# Fitting a nanobody to an Aha1-like domain

How does a binder cover a patch of aromatic and aliphatic side chains while satisfying the charges and amides around it? That is the problem at this largely helical site on an Activator of Hsp90 ATPase homologue 1/2-like C-terminal domain-containing protein from Planctomycetota. Every structure and binding outcome here is computed rather than measured.

Target: MKEVRGPVGFSTEIWIGAPLPRVWQLATKGAWLDQFFTTATSGNLDAPGRVRLSWGDIQEEVEVLSSAWEKKTVFRWVAYQLKYATRVTFALKAKPGMTLFSISESGWKRDAAGVESSLHHAIGWTHFLAQLKAFAQFGVQLRG

Starting nanobody: EVQLVESGGGLVQAGGSLRLSCVASGIPLSKLNPAWYRQPPGNERDWVATIGKKKLYYADSVKGRFTVSRDNAKNTLYLQMNSLEPEDTATYYCWDPLRDIWGQGTLVTVSS

Here is the predicted structure of the unmutated complex.
Amino acid sequence: MKEVRGPVGFSTEIWIGAPLPRVWQLATKGAWLDQFFTTATSGNLDAPGRVRLSWGDIQEEVEVLSSAWEKKTVFRWVAYQLKYATRVTFALKAKPGMTLFSISESGWKRDAAGVESSLHHAIGWTHFLAQLKAFAQFGVQLRG
Amino acid sequence: EVQLVESGGGLVQAGGSLRLSCVASGIPLSKLNPAWYRQPPGNERDWVATIGKKKLYYADSVKGRFTVSRDNAKNTLYLQMNSLEPEDTATYYCWDPLRDIWGQGTLVTVSS
């Protein structure tokens, strides 16, 4: 098995059986994120600025760096159990009646803490994709 | 058949007020989560206000001027619009993301 070099990161994606404009709204507006992902969200991910994502007593601050309407949004936040930021990209592609929603994140140092944090984030964003798909396609809230 | 029907739009002078209604039929409003959207002339339809589980959400451009509310007994979502500005001129829609259902829209024109 080849040794992986360079910064640690991941990419994950899911096909969602919903039109891209709908998926964009659900994934970027705080009011909609709070229906399937967060318990409160202070703003929107579709414009540069600071947004607080909350799950009960847990809060995470994100800084949206850039956003292209119905194409992608890029933000950064402090990585799980670390003192430095990683960069997250939401990217959307369409085909008729379907949306490919991709999430990538990078910027971890290649050490035990960075790798562990990156795996935690990969699991969390994959859960987000499942929650988004369920909500967008079927109106189901998996958050339990 | 599930439908959303908006009403209450019209011509109003700047500084004035309007109240929009979105009436759901074919399903109790409690089974929907509609939000207000608007489409200004020549622009994309975009989000205005939503009733969340624990708080009310508003677009920055309308905070402090608009209030969203619901009356489940009347199967109706409301948007109270105060201190209207010409930039609020738009067709206002209610949209239920769970069923991807839009109303027909109601036109609000704010004159200077």

Numbering runs sequentially along each chain, with no antibody scheme. Mutations are always in the binder, and each trial is compared with the reference, the best design so far.

## P97I

In CDR3, P97 rests on target W32, and its backbone hydrogen-bonds to target R22. Is predicted binding up, down or flat after P97I?

Up, and the mutation is kept. I97 retains both contacts and also packs against target R22 and L26, although binder K55 loses a hydrogen bond to the target T41 backbone. Isoleucine probably fills this nonpolar space more fully.

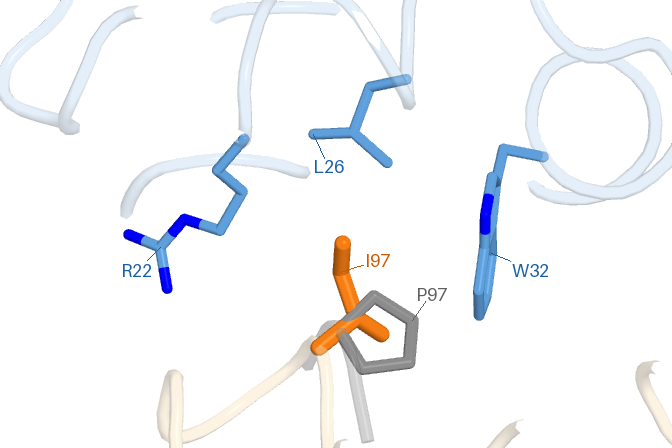
P97I, with the old side chain gray, the new one orange, and target R22, L26 and W32 blue. Each close-up shows one of several predicted models, with close polar atoms joined by dashes; only those that persist from model to model count as bonds in the text.

## L98Q

Neighbouring L98 lies against target G139. Does L98Q weaken modelled binding?

Yes, it does. The Q98 backbone hydrogen-bonds to target R22, but the G139 contact disappears, as does binder I97's packing on R22. A polar amide seems a poor substitute for leucine here.

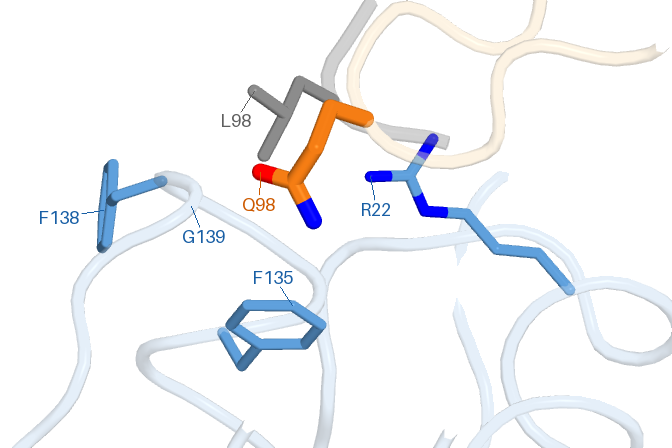
L98Q beside target R22, F135 and G139.

## K55S, Y57R, W95F and D100K

In CDR2, K55 grazes target D34, while Y57 hydrogen-bonds to it and covers target A31. In CDR3, W95 and D100 lean on target R22, with D100 forming a salt bridge. Do these mutations tighten or loosen the modelled complex?

They loosen it greatly, leaving no reliable pose. Placing positive K100 near target R22 is a plausible cause, but no mutation is isolated.

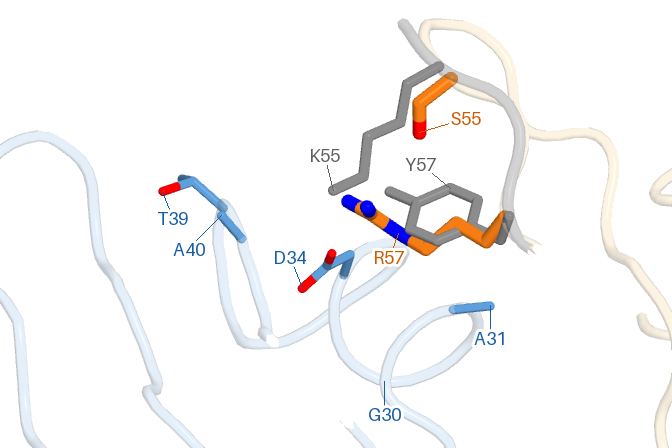
Y57R and K55S overlaid on the reference pose, near target A31 and D34.

## N33F, K53I, Y57L and D100K

N33 in CDR1 hydrogen-bonds to target Q35, and K53 brushes target Q141. Y57 and D100 pair with target D34 and R22, respectively. How does this set rate for predicted binding?

Very harmful, most likely. No dependable complex emerges, perhaps because the new side chains cannot reproduce those polar pairings.

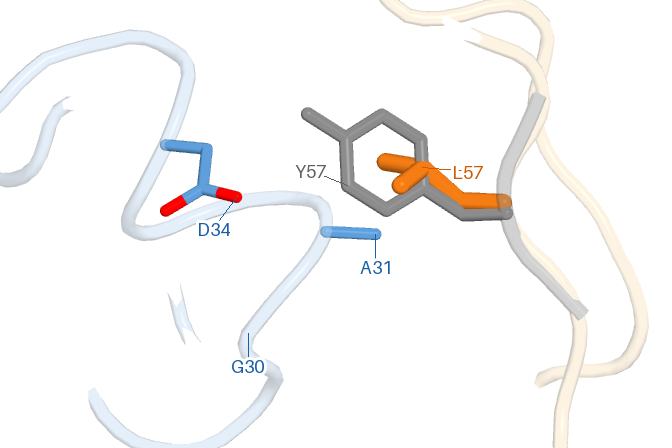
Y57L overlaid on the reference pose, near target G30, A31 and D34.

## N33Y and G52N

N33 hydrogen-bonds to target Q35, which binder G52 hardly reaches. Is computed binding up, down or flat after N33Y and G52N?

Up, and both join the reference. Y33 packs against target W32, Q35 and F135. N52 meets Q35 and hydrogen-bonds to the target A31 backbone, while binder K55 gains a salt bridge to target D34. Broader coverage probably helps, though either mutation could be responsible.

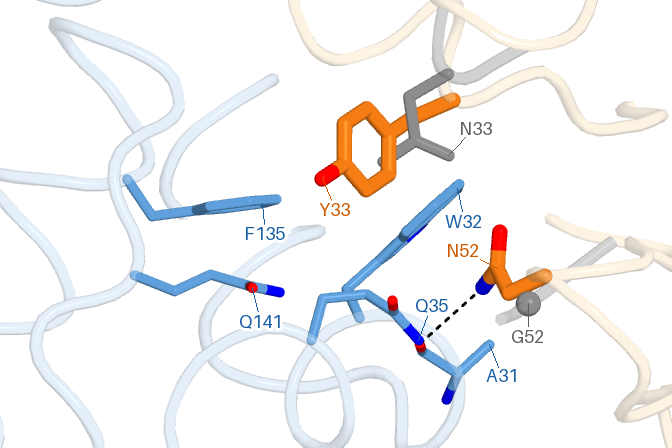
N33Y and G52N with target A31, W32, Q35 and F135.

## T50M and I97E

T50 skims target A31 and W32, while I97 nestles among target R22, L26 and W32. Does this pair weaken predicted binding?

Yes, severely, and the pose becomes uncertain. Burying a carboxylate may cost more than nearby R22 repays, though methionine's bulk could also matter.

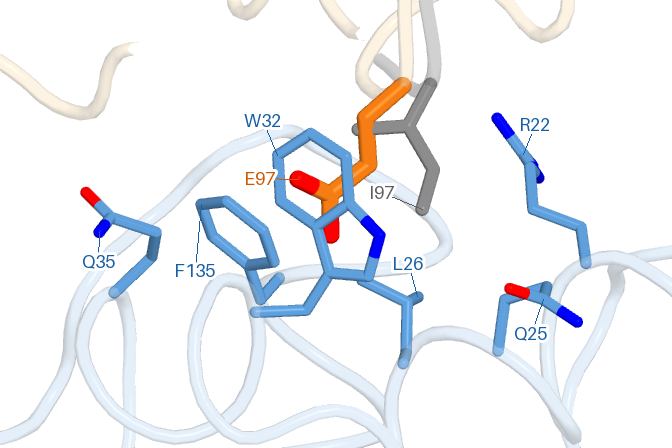
I97E overlaid on the reference pose, among target R22, L26 and W32.

## Y33F, P34G, N52K and L98V

Y33 covers target W32, Q35 and F135, and P34 grazes W32. N52 engages target A31 and Q35, and L98 meets target R22 and G139. Do these mutations tighten or loosen the modelled complex?

Neither; it is about unchanged, so the reference stays. F33 trades target W32 for Q141, V98 adds target F135, and K52 loses the hydrogen bond to A31. Gains and losses may cancel.

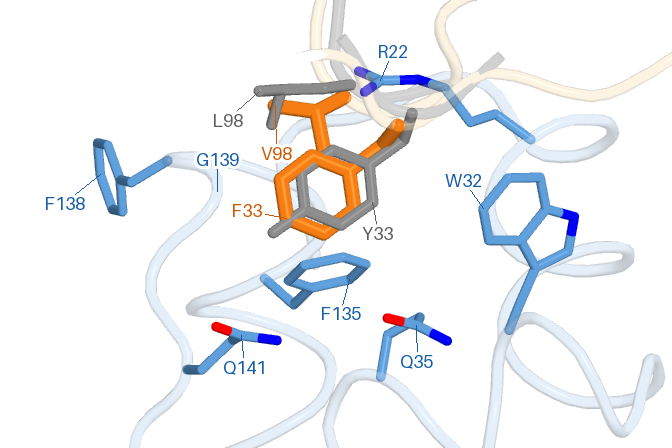
Y33F and L98V with target Q35, F135, G139 and Q141.

## P28A, P34I, K54G and L56E

P34 lightly touches target W32, while P28, K54 and L56 make no lasting contact. How does this set rate for computed binding?

Beneficial, most likely, and all four are carried forward. The contacts do not explain it: I34 still only grazes W32, the others stay unengaged, and binder D100 stops packing on target R22. A change in loop shape is one possibility.

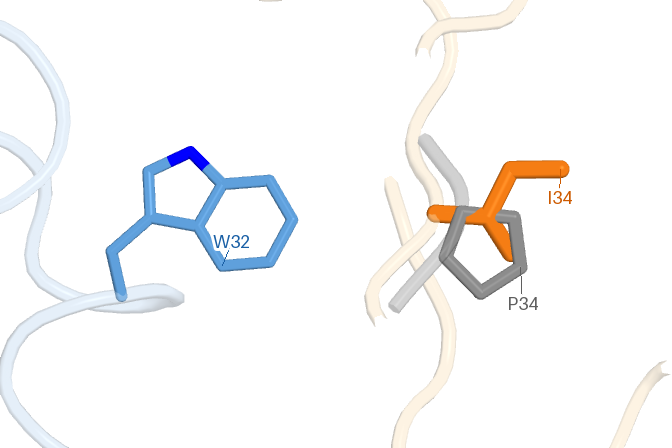
P34I beside target W32.

## R99Y and D100N

R99 and D100 only brush target R22 in the reference. Is predicted binding up, down or flat after these mutations?

Far down. Y99 finds no steady partner, N100 packs against R22, and binder L98 loses the reference's contact with target F135. Removing the acid near R22 or shifting CDR3 may be responsible.

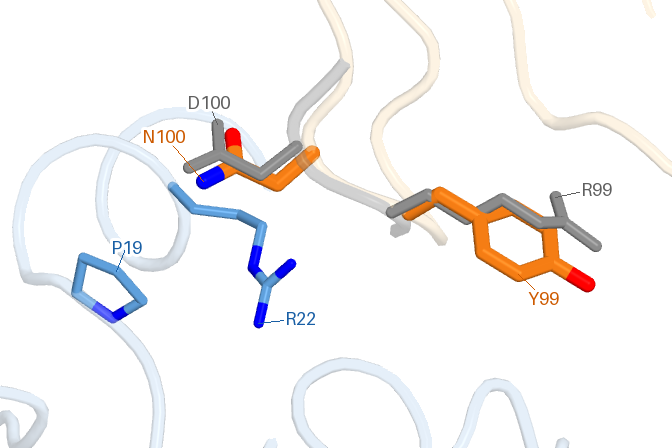
D100N and R99Y near target P19 and R22.

## I34V, A35D, T50I and Y57W

A35 sits on target W32, which I34 grazes, and T50 skims target A31. Y57 spans target G30, A31 and D34, hydrogen-bonding to the last. Does this set weaken modelled binding?

Yes, greatly, with no trustworthy pose. Suspects include an acid pressed against tryptophan and the loss of tyrosine's hydroxyl.

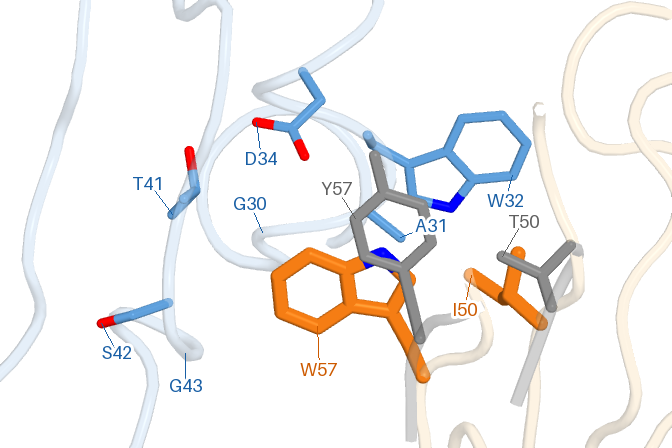
Y57W and T50I with target G30, A31, W32 and D34.

## N52Y, W95L, I97L and L98D

N52 contacts target Q35, and W95 target R22 and Q25. I97 fits among target R22, L26 and W32, and L98 meets target F135. Do these mutations tighten or loosen the computed complex?

They loosen it sharply, and the binder has no settled position. Aspartate beside F135 looks unfavorable, though the other three mutations may disturb the fit too.

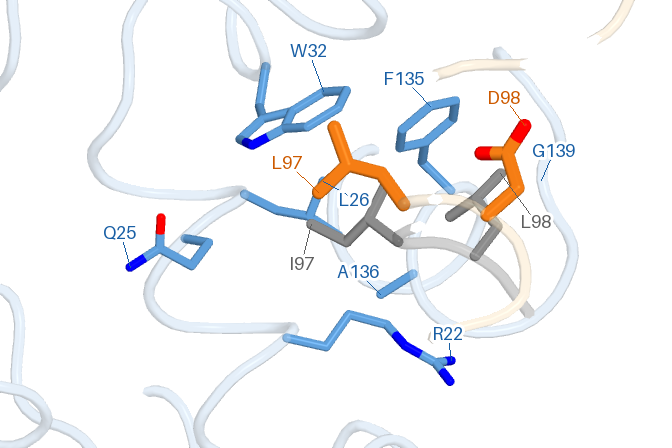
I97L and L98D overlaid on the reference pose, near target L26, W32 and F135.

## A35L, N52D, I97T and L98E

A35 and I97 share target W32, N52 meets target Q35, and L98 rests on target F135. How does this set rate for predicted binding?

Very harmful, most likely; no convincing complex forms. Crowding at binder position 35 or added polarity at 97 and 98 could spoil the nonpolar packing.

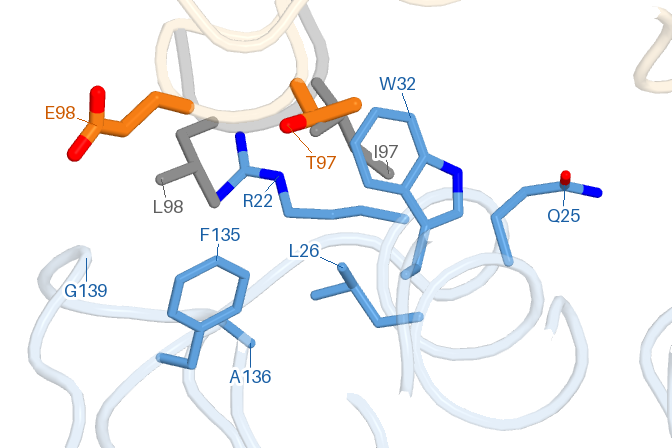
I97T and L98E overlaid on the reference pose, near target L26, W32 and F135.

## L98E

Only L98, the partner of target F135, changes here. Is modelled binding up, down or flat after L98E?

Far down, with no reliable pose, so this mutation alone could account for the previous result. Glutamine also hurts while valine is tolerated in combination, suggesting that this position needs a nonpolar side chain.

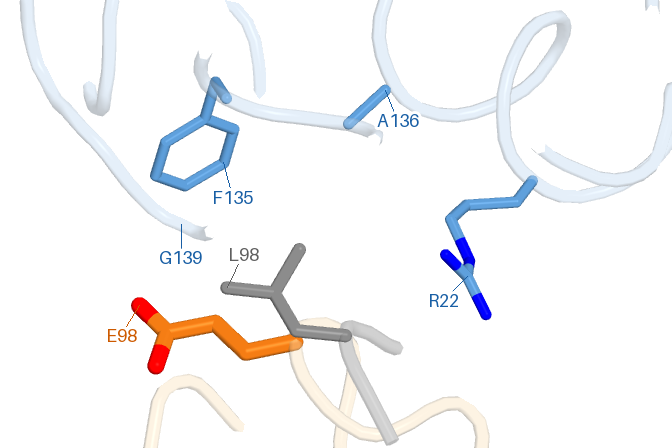
L98E overlaid on the reference pose, near target F135 and G139.

## Y33N

Y33 lies across target W32, Q35 and F135. Does restoring the original asparagine weaken predicted binding?

No, it looks unaffected, and the reference keeps Y33. N33 retains the W32 contact, while binder N52 gains a hydrogen bond to Q35, perhaps compensating. The ring appears dispensable in this background.

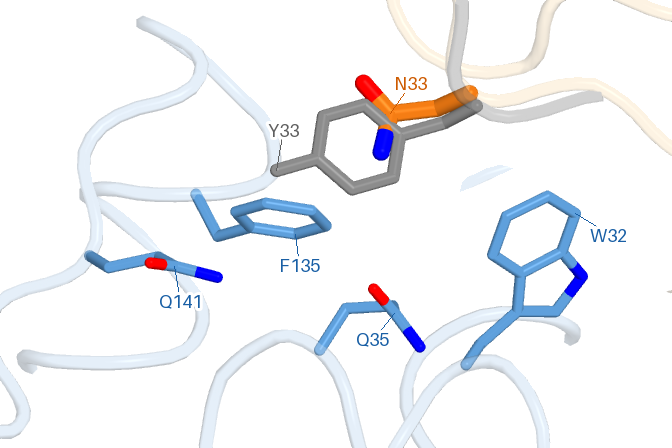
Y33N with target W32, Q35 and F135.

## Y33N, N52I, E56L and D100N

Y33 and N52 both contact target Q35, E56 has no steady partner, and D100 brushes target R22. Do these mutations tighten or loosen the modelled complex?

They loosen it greatly, leaving the pose unresolved. Y33N alone is tolerated, which points to the other mutations or the combination. Isoleucine at 52, for example, cannot offer Q35 a side-chain hydrogen bond.

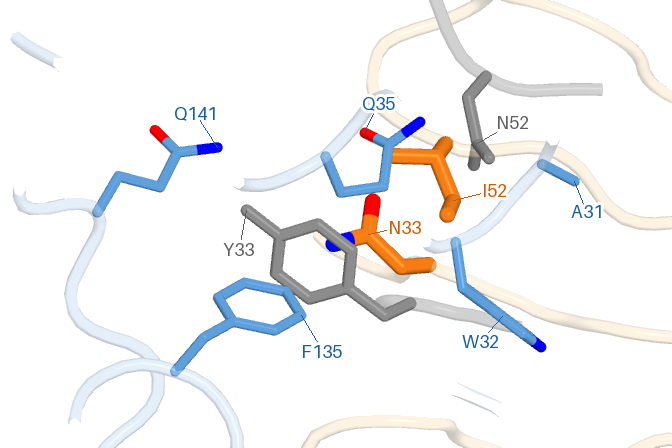
Y33N and N52I overlaid on the reference pose, near target A31, W32 and Q35.

## A35R

The small A35 side chain sits against target W32. How does A35R rate for computed binding?

Very harmful, most likely, and no credible pose remains. A long, charged arginine probably cannot fit where a methyl group meets the indole ring.

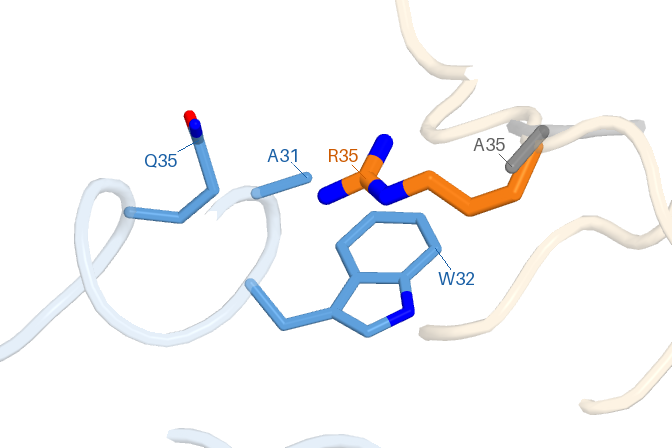
A35R overlaid on the reference pose, near target A31, W32 and Q35.

## Y33I

Y33 again starts against target W32, Q35 and F135. Is predicted binding up, down or flat after Y33I?

Far down. I33 still touches W32 and F135, but neither it nor binder N52 packs on Q35, although N52 hydrogen-bonds there. Contacts hardly explain the drop, since asparagine at 33 touches less yet is tolerated. Isoleucine's branching next to the backbone may be the difficulty.

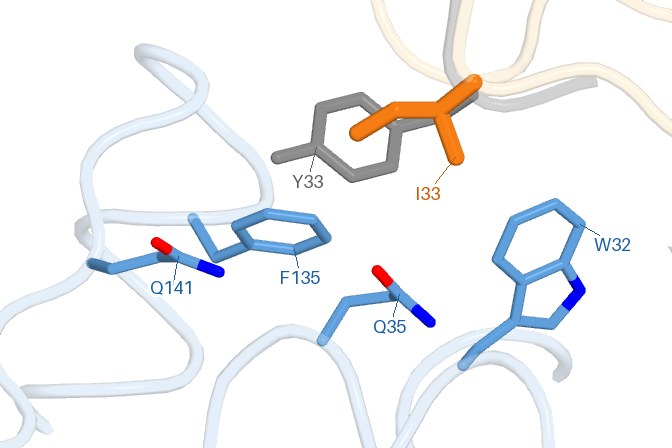
Y33I with target W32, Q35 and F135.

## I34Y, N52H, Y57I and I97W

I34 grazes target W32, N52 meets target Q35, Y57 hydrogen-bonds to target D34, and I97 lies among target R22, L26 and W32. Does this set weaken modelled binding?

Yes, severely, and the binder cannot be placed with confidence. Tryptophan may overfill the space at 97, and I57 lacks tyrosine's hydroxyl, but neither is tested alone.

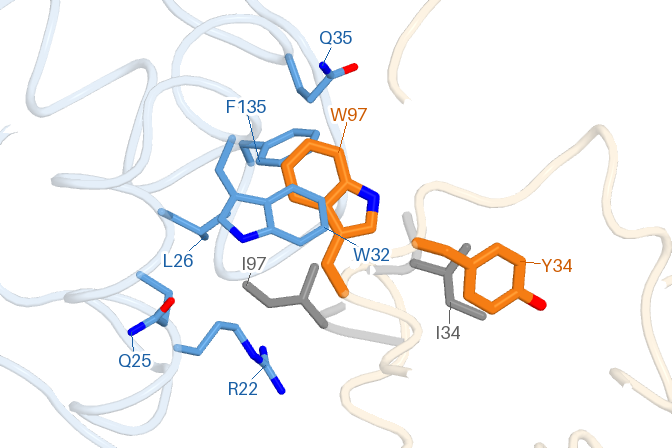
I97W and I34Y overlaid on the reference pose, near target R22, L26 and W32.

## What this target wants

The best design carries P28A, N33Y, P34I, G52N, K54G, L56E and P97I. It has a confidently modelled interface and is predicted to bind far better than the start.

Final nanobody: EVQLVESGGGLVQAGGSLRLSCVASGIALSKLYIAWYRQPPGNERDWVATINKGKEYYADSVKGRFTVSRDNAKNTLYLQMNSLEPEDTATYYCWDILRDIWGQGTLVTVSS

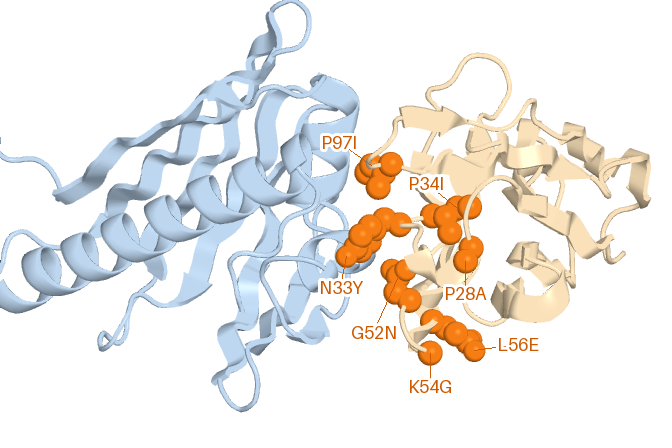
The final complex, with the target pale blue, the binder pale orange and the changed side chains as orange spheres.

The predictions favor a close nonpolar fit at the centre: small A35 on target W32, I97 among target R22, L26 and W32, and an aliphatic residue at binder position 98 against target F135. Binder position 33 accepts tyrosine, asparagine or, in combination, phenylalanine.

Around that centre, the favored model pairs binder N52 with target Q35, binder K55 and Y57 with target D34, and binder W95 with target R22, with binder D100 nearby. None of these is tested alone. Framework residues Y37, E44, D46 and W47 also contact the target but are never varied.

The predictions argue against glutamine or glutamate at binder position 98, arginine at 35 and isoleucine at 33. Less directly, they discourage polar or oversized residues at 97 and replacing Y57 or D100.